# Fitting an antibody Fv to a loop-rich site on TIFA

Lysine and arginine side chains are flexible and well hydrated, so a binder that covers them must make up for the water it displaces. That is the problem at this loop-rich site on TRAF-interacting protein with FHA domain-containing protein A (TIFA), from Sauria.

Target sequence: MTSFEEAETEETVTCLHMTFYHPCQEDKMMFRCLNFCKREQVRADEMAKFGRDSNVCHYNLMDTRVSRIQFSLQFYRKLNSSEFCFEIKNMSKKTKLIVDQTELGYLNKIDLPWKCIICFGDYQILAEVQEGESVDYFETYLHLAEVPILQERCLPSLQPIPENGISSSLFPSQGKSPTETDENESC

Starting Fv: VH: EVQLVQSGAEVKKPGSSVKVSCKASGGIFRDLSFSWVRQAPGQGLEWMGAIILINGTTNYAQKFQGRVTITADESTSTAYMELSSLRSEDTAVYYCARWNILIDEGYYWGQGTLVTVSS VL: NFMLTQPHSVSESPGKTVTISCTRSSGHMGFQDLQWYQQRPGSAPTTVIYEGDFRHSGVPDRFSGSIDSSSNSASLTISGLKTEDEADYYCQSEDFDEFIAVFGGGTKLTVL

Backbone model:
């Protein structure tokens, strides 16, 4: 008989979806070293690092305002549980790391919610965990946003969003999408 | 206390090689980055290259590419810089400096090693 | 590639304040890429400031660093000058794309 049954029983793999945004992303090209729209495997026992130092960081942010190691993610299984989570830790002495409503100083850490917004400086990252069963590795899948992910949470002193949707987030006034092929290519 | 101890002064003939050692104490060796910097008599500091131990990556200044090799030995907590095809203009004090990249503490410097190249 | 330019020498009297400049020729100078080193005659360099404005361990508060993005330059400021501050001072930055370090030419500080 065929091997189709074995392919159908393949174990699902935990995938961390991360959608990146920075207001200067087109001008400064800080995300040029990230591999968008690709599933990549990461070993579960590695601390995944984000920062400007591409020799050390798995995810390189080419921006002189970013620390050499800005933050890290550690995938692990909770004690006495079958549940997996990602521990996020702020590795930067210069910037606070904000996860939804929680502010993290240098070396402070929490478990990521299954869906959250990570902010530091002007960066915004929407993180969404798609749970799987693999213990040896997880996958990442990176997306690039064309518009701000969050206007209120990173700037709590600003006016709230009006009741009818996006307020002061000025998209290009013409909804042109000259680079949508990059993001529309199944990101 | 963080300390870096380099090997002693050396006198070499043109065309030979020199290998300078830099032994680190304190901290976790694999968390370190090592840079090698030289200073000719009366001159400024000149970067030669670096090694990042966590992933073994090496980077060399273009001027020294092909002549310099930077290595490390975790079992002895020692970094090495080897410079080949020595010329008289390679006479300098050679420094190592280390940076713990996980705690981001800035460079600590070794005492320097005088290498004299003369016939 | 880029260059870092420093004045060849500066001098000032004890108790006064001096500022040593470091100007980058191309590309942005970010404060997280900039170090300052002190080298007394006959001695190895020591780190004074790292990543633009952090004081290295044991460095007194009278040493401070800053970056001026509009002039693409960094400054080391030493207030309350003491005779033991007489040294050569080097700035150093890194190139993101090529992973190389660049030193400035050095500034000789004389305390008169």
């Amino acid at each position: 008989m065929t091997s189709f049954e074995e392919a159908e029983t393949e174990e699902t793999v935990t995938c961390l979806h991360m959608t990146f945004y920075h207001p200067c992303q087109e001008d400064k090209m800080m995300f040029r070293c990230l591999n968008f729209c690709k599933r990549e495997q990461v070993r579960a026992d590695e601390m995944a690092k984000f920062g400007r130092d591409s020799n050390v960081c798995h995810y390189n942010l080419m921006d002189t305002r970013v620390s050499r190691i800005q933050f890290s993610l550690q995938f692990y299984r909770k004690l006495n549980s079958s549940e997996f989570c990602f521990e996020i830790k702020n590795m930067s002495k210069k910037t606070k790391l904000i996860v939804d409503q929680t502010e993290l100083g240098y070396l402070n850490k929490i478990d990521l919610p299954w869906k959250c917004i990570i902010c530091f400086g002007d960066y915004q990252i929407l993180a969404e965990v798609q749970e799987g069963e693999s213990v040896d590795y997880f996958e990442t899948y990176l997306h690039l946003a064309e518009v701000p992910i969050l206007q209120e949470r990173c700037l709590p002193s600003l006016q709230p969003i009006p009741e009818n949707g996006i307020s002061s987030s000025l998209f290009p006034s013409q909804g042109k999408s000259p680079t949508e092929t990059d993001e529309n290519e199944s990101c | 206390e963080v300390q870096l101890v380099q090997s002693g002064a050396e006198v070499k003939k043109p065309g030979s090689s020199v290998k300078v050692s830099c032994k680190a104490s304190g901290g976790i060796f694999r968390d370190l980055s090592f840079s090698w910097v030289r200073q000719a008599p009366g001159q400024g500091l000149e970067w030669m290259g670096a090694i990042i131990l966590i992933n073994g990556t090496t980077n060399y200044a273009q001027k020294f590419q092909g002549r310099v090799t930077i290595t490390a030995d975790e079992s002895t907590s020692t970094a090495y810089m080897e410079l080949s095809s020595l010329r008289s203009e390679d006479t300098a004090v050679y420094y190592c400096a280390r940076w713990n990249i996980l705690i981001d503490e800035g460079y600590y410097w070794g005492q320097g090693t005088l290498v004299t190249v003369s016939s | 590639n880029f260059m870092l330019t420093q004045p060849h020498s500066v001098s000032e009297s004890p108790g006064k304040t001096v500022t040593i400049s470091c100007t980058r020729s191309s590309g942005h100078m970010g404060f997280q890429d900039l170090q300052w080193y002190q080298q007394r005659p006959g001695s190895a360099p020591t780190t004074v400031i790292y990543e633009g404005d952090f004081r290295h361990s044991g460095v007194p508060d009278r040493f401070s660093g800053s970056i001026d993005s509009s002039s693409n330059s960094a400054s080391l400021t030493i207030s309350g000058l003491k005779t033991e501050d007489e040294a050569d001072y080097y700035c150093q930055s890194e190139d993101f794309d090529e992973f190389i370090a660049v030193f400035g030419g050095g500034t000789k500080l004389t305390v008169l």

All structures and binding changes here are computed predictions, not measurements. Binder residues are labelled heavy or light, and numbering is sequential along each chain rather than by an antibody scheme.

## 1. Heavy Ile101 and light Phe96

This mutant has valine in place of heavy Ile101, which rests on target Val56, and aspartate in place of light Phe96, which lies against target Arg52. The pair is worth a look because it is predicted to impair binding severely. No reliable pose emerges, and the two effects cannot be separated.

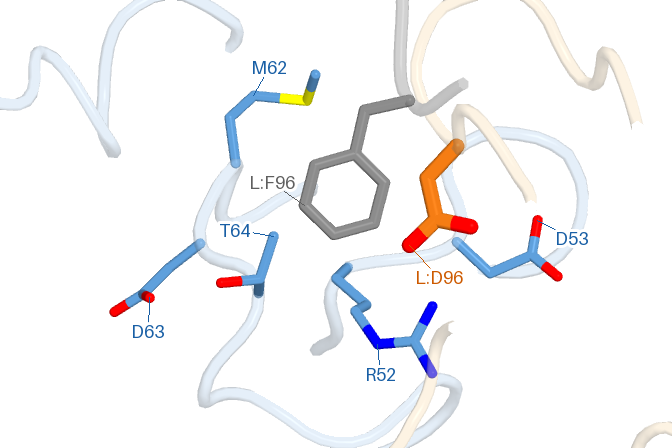
Aspartate (orange) in place of light Phe96 (gray), overlaid on the earlier pose near target Arg52, Met62 and Thr64 (blue). In every panel, a dashed line is a polar contact in that particular model; only those that persist from model to model count as bonds in the text.

## 2. Light Asp33

Glutamine goes in place of light Asp33, which forms a salt bridge with target Arg52. Predicted affinity falls relative to the starting design. The new contacts are uncertain, but a neutral amide probably cannot replace the attraction between carboxylate and arginine.

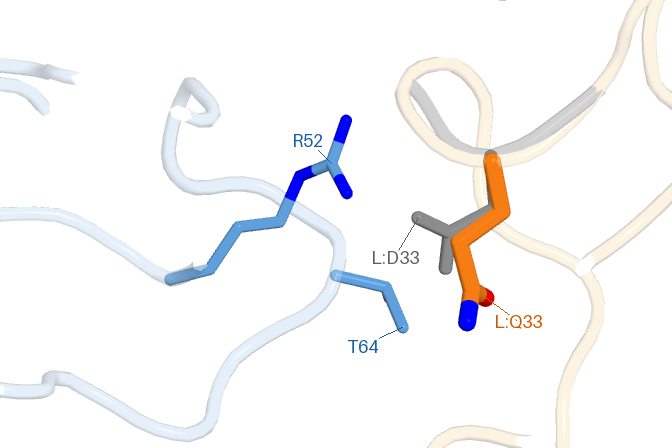
Glutamine in place of light Asp33, overlaid on the earlier pose beside target Arg52 and Thr64.

## 3. Light Gly30 and light Asp97

Alanine goes in place of light Gly30, which grazes target Thr64, and arginine in place of light Asp97, which pairs with target Arg32. Put simply, the modelled binder sticks less tightly. It has no dependable pose. Repulsion between arginines is plausible, though losing glycine's flexibility could also matter.

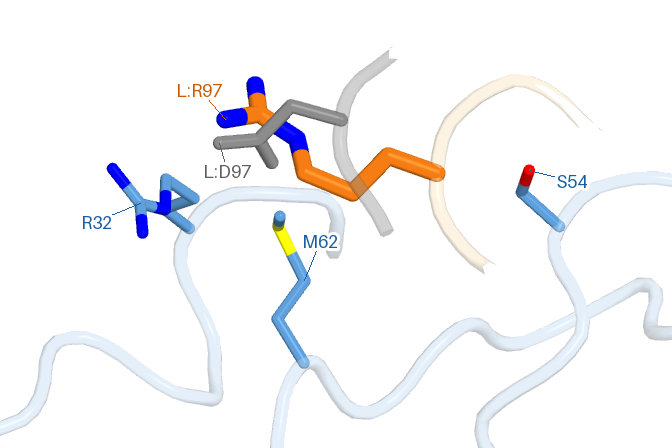
Arginine in place of light Asp97, with target Arg32, Ser54 and Met62.

## 4. Light Asp53

The swap is arginine in place of light Asp53, the salt-bridge partner of target Lys94. As modelled, it appears to impair binding greatly. The Fv cannot be placed with confidence, perhaps because an attractive pair becomes two neighbouring positive charges.

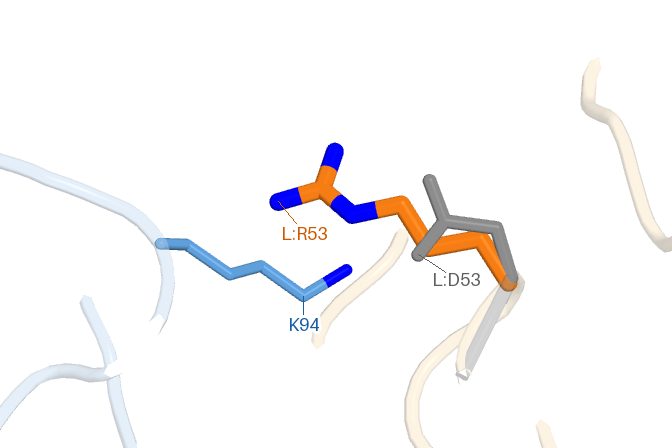
Arginine in place of light Asp53, overlaid on the earlier pose beside target Lys94.

## 5. Light Phe96

Alanine in place of light Phe96 removes the ring that lies against target Arg52. This mutant is expected to bind far less tightly than the starting design, still the best design so far. Its pose is unresolved, but a methyl group is probably too small to cover the arginine.

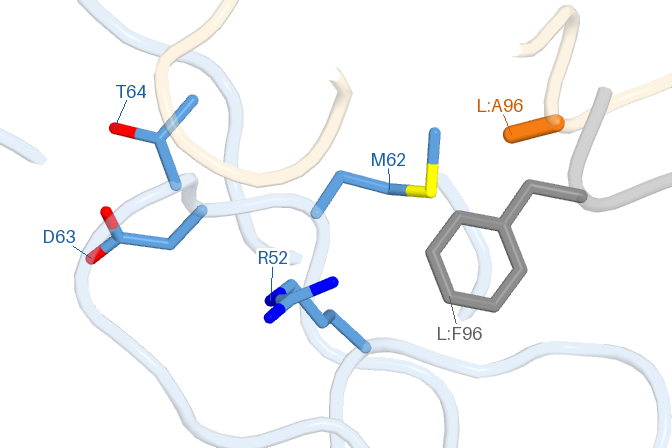
Alanine in place of light Phe96, with target Arg52, Met62 and Thr64.

## 6. Light Phe54

Leucine goes in place of light Phe54, which leans on target Lys93 and Lys94. The predicted effect on binding is favorable, and the swap is carried forward. Leucine touches both lysines, and light Glu51 gains a salt bridge to target Arg68. A smaller hydrophobic group may let CDR-L2 settle better while still covering the lysines' carbon chains.

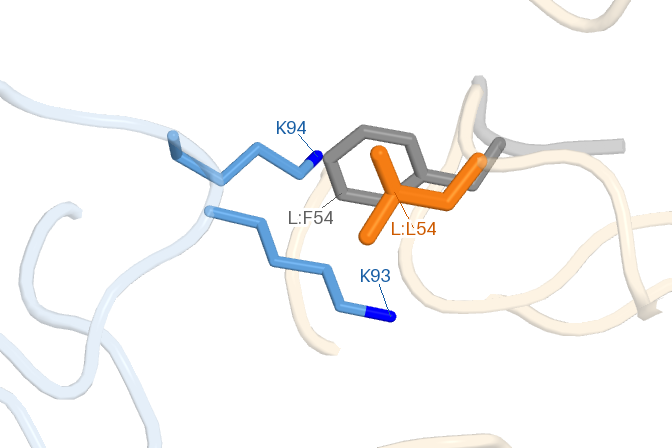
Leucine in place of light Phe54, with target Lys93 and Lys94.

## 7. Heavy Asp104 and light Phe31

Glutamate goes in place of both heavy Asp104, whose backbone hydrogen-bonds to target Lys93, and light Phe31, which rests on target Lys94. The pair deserves a look because it improves predicted binding, and both swaps stay.

Heavy Glu104 keeps the backbone bond, adds another to target Tyr106, and lies along target Lys93 while bonding to that residue's backbone. Light Glu31 sits against target Arg65. Longer reach and extra negative charge may both suit this basic surface, but neither swap is tested alone.

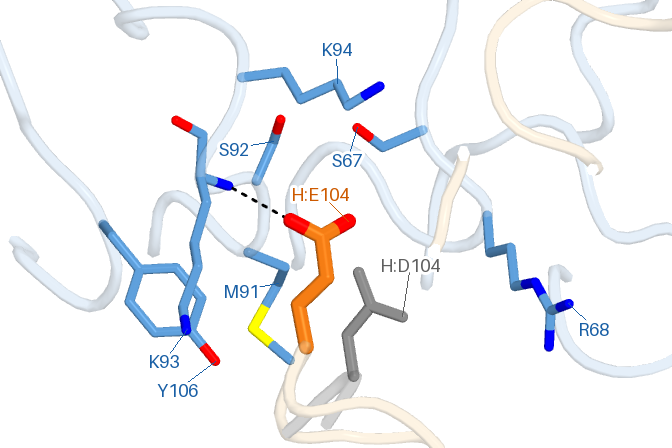
Glutamate in place of heavy Asp104, with target Ser67, Lys93 and Tyr106.

## 8. Heavy Leu102 and light Tyr50

Valine goes in place of heavy Leu102, which brushes target Lys49, Ile69 and Met91, and leucine in place of light Tyr50, a framework residue hydrogen-bonded to target Lys93. Computed affinity drops steeply relative to the best design so far. There is no trustworthy pose. Losing the tyrosine hydroxyl may be responsible, as may valine's shorter reach.

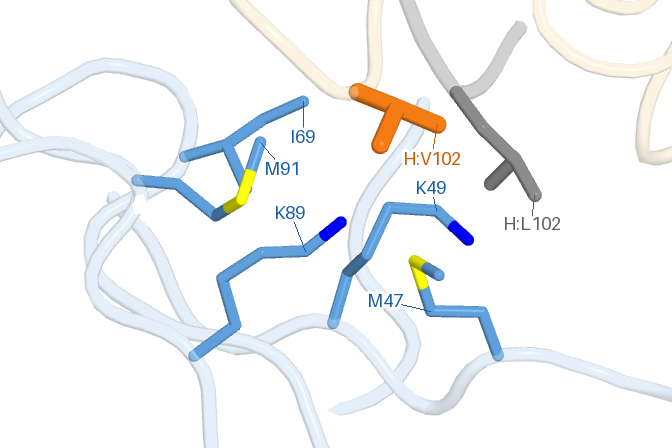
Valine in place of heavy Leu102, with target Lys49, Ile69 and Met91.

## 9. Heavy Trp99 and light Phe96

Tyrosine goes in place of heavy Trp99, which just reaches target Arg68, and leucine in place of light Phe96, now against target Arg52, Asp53 and Arg68. Put simply, the binder is predicted to stick about as before, and neither swap is kept.

The tyrosine settles on target Arg68 and the leucine on target Arg52, Met62 and Thr64, while light Gln32 and light Asp97 gain contacts. Leucine may supply nonpolar bulk that alanine and aspartate lack, although the two swaps could also offset each other.

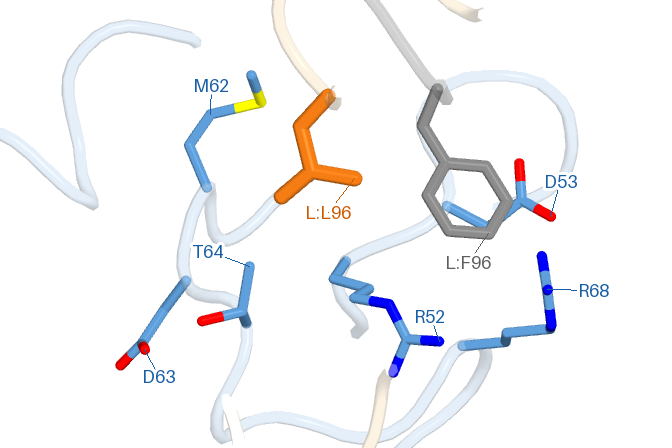
Leucine in place of light Phe96, with target Arg52, Met62, Thr64 and Arg68.

## 10. Heavy Leu102 and light Tyr50

This mutant has phenylalanine in place of heavy Leu102, at the edge of target Lys49, Ile69 and Met91, and glutamine in place of light Tyr50, which bonds to target Lys93. In the model, the pair appears to impair binding severely. No credible pose shows why. The new ring may crowd the site, or glutamine may fail to match tyrosine's reach and shape.

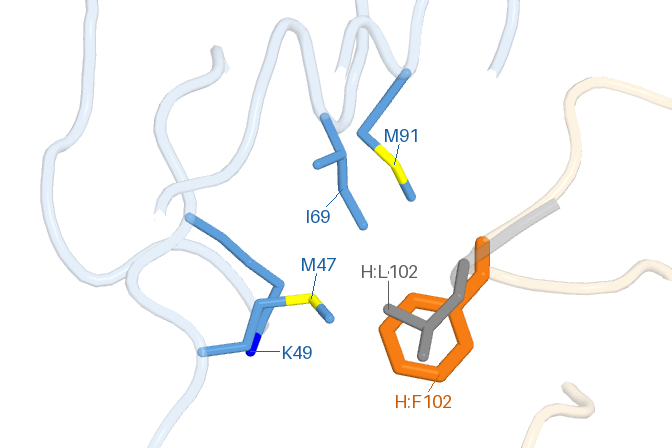
Phenylalanine in place of heavy Leu102, with target Met47, Lys49, Ile69 and Met91.

## 11. Heavy Trp99 and light Glu31

Tyrosine goes in place of heavy Trp99, which skims target Arg68, and phenylalanine in place of light Glu31, which rests on target Arg65. This mutant is expected to bind less tightly than the best design so far.

Both new rings make only glancing contacts, and light Phe96 leaves target Arg68, despite some gains elsewhere. Because the same tyrosine appears in the neutral mutant 9, losing the acid is the likelier cause, though it is not isolated.

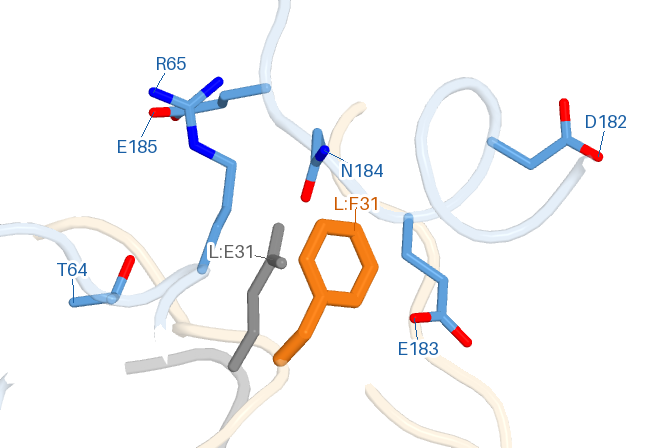
Phenylalanine in place of light Glu31, with target Thr64 and Arg65.

## 12. Heavy Thr57, heavy Leu102 and light His28

The swaps are arginine in place of heavy Thr57, methionine in place of heavy Leu102 and asparagine in place of light His28. The old residues meet the target only faintly: threonine at Asn55, leucine at Lys49, Ile69 and Met91, and histidine at Thr64. The computed call on binding is strongly favorable, and all three are carried forward.

Heavy Arg57 hydrogen-bonds to the backbone of target Ser54 and Asn55, heavy Met102 lies against target Met47 and Lys49, and light Asn28 stays peripheral. Light Phe96 gains a backbone bond to target Asn55, while light Gln32 loses bonds to target Arg52 and Ser67. Arginine's reach and methionine's flexibility plausibly close gaps, but no single swap can take the credit.

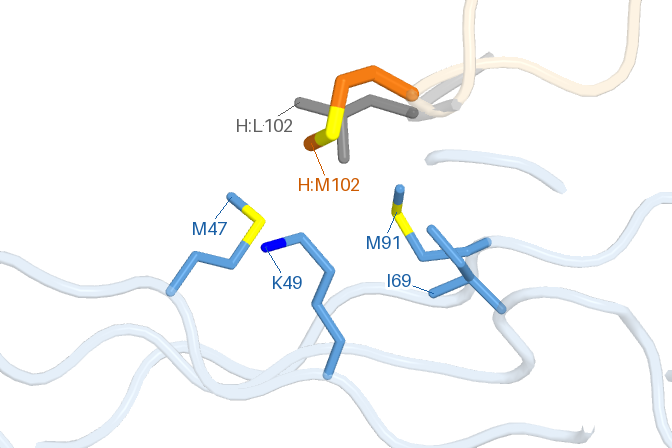
Methionine in place of heavy Leu102, with target Met47, Lys49, Ile69 and Met91.

## 13. Heavy Ile101

Leucine goes in place of heavy Ile101, which sits on target Val56. The swap merits a look because it weakens predicted binding. Leucine still touches that valine, but heavy Ile52 no longer does, and heavy Arg57 trades its bonds to the target backbone for one to the side chain of target Asn55. Moving the branch point seems to disturb the neighbouring CDR-H2.

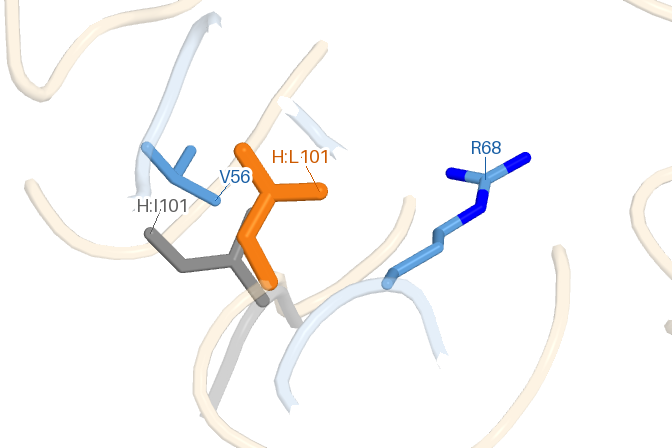
Leucine in place of heavy Ile101, with target Val56 and Arg68.

## 14. Light Glu94

Tyrosine goes in place of light Glu94, which forms a salt bridge with target Arg68. Predicted affinity falls sharply relative to the best design so far. The tyrosine only grazes target Asn55, and the backbone bonds gained in mutant 12 disappear. New contacts elsewhere apparently cannot make up for these and the lost charge pair.

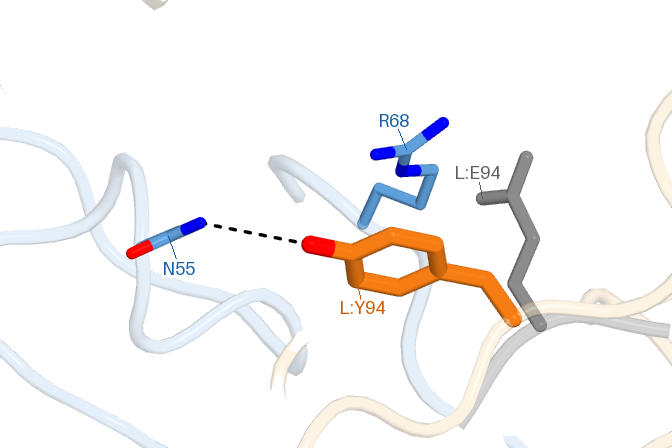
Tyrosine in place of light Glu94, with target Asn55 and Arg68.

## What the target wants from a binder

Mutant 12, which includes the swaps from mutants 6 and 7, is the best overall, with a confidently modelled interface and far better predicted binding than the start.

Final Fv: VH: EVQLVQSGAEVKKPGSSVKVSCKASGGIFRDLSFSWVRQAPGQGLEWMGAIILINGRTNYAQKFQGRVTITADESTSTAYMELSSLRSEDTAVYYCARWNIMIEEGYYWGQGTLVTVSS VL: NFMLTQPHSVSESPGKTVTISCTRSSGNMGEQDLQWYQQRPGSAPTTVIYEGDLRHSGVPDRFSGSIDSSSNSASLTISGLKTEDEADYYCQSEDFDEFIAVFGGGTKLTVL

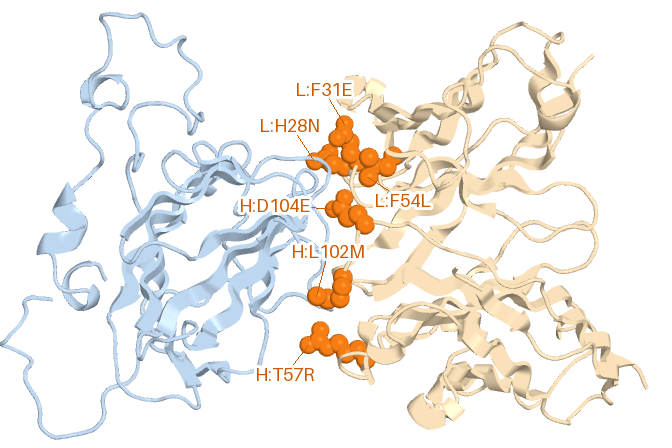
The final complex, with the target pale blue, the binder pale orange and side chains that differ from the start as orange spheres.

The predictions favor acids facing the target's basic residues: light Asp53 at Lys94, light Glu94 at Arg68, and light Asp33, initially paired with Arg52. They also favor fitted hydrophobic groups: light Leu54 along target Lys93 and Lys94, β-branched heavy Ile101 on target Val56, and a bulky residue such as light Phe96 over target Arg52.

Support for long side chains at heavy Arg57, heavy Met102 and heavy Glu104, for acidic light Glu31, and for keeping light Tyr50 comes only from combined swaps. The predictions argue against neutralizing or reversing the paired acids, cutting light Phe96 down to a small residue, or treating leucine as interchangeable with heavy Ile101.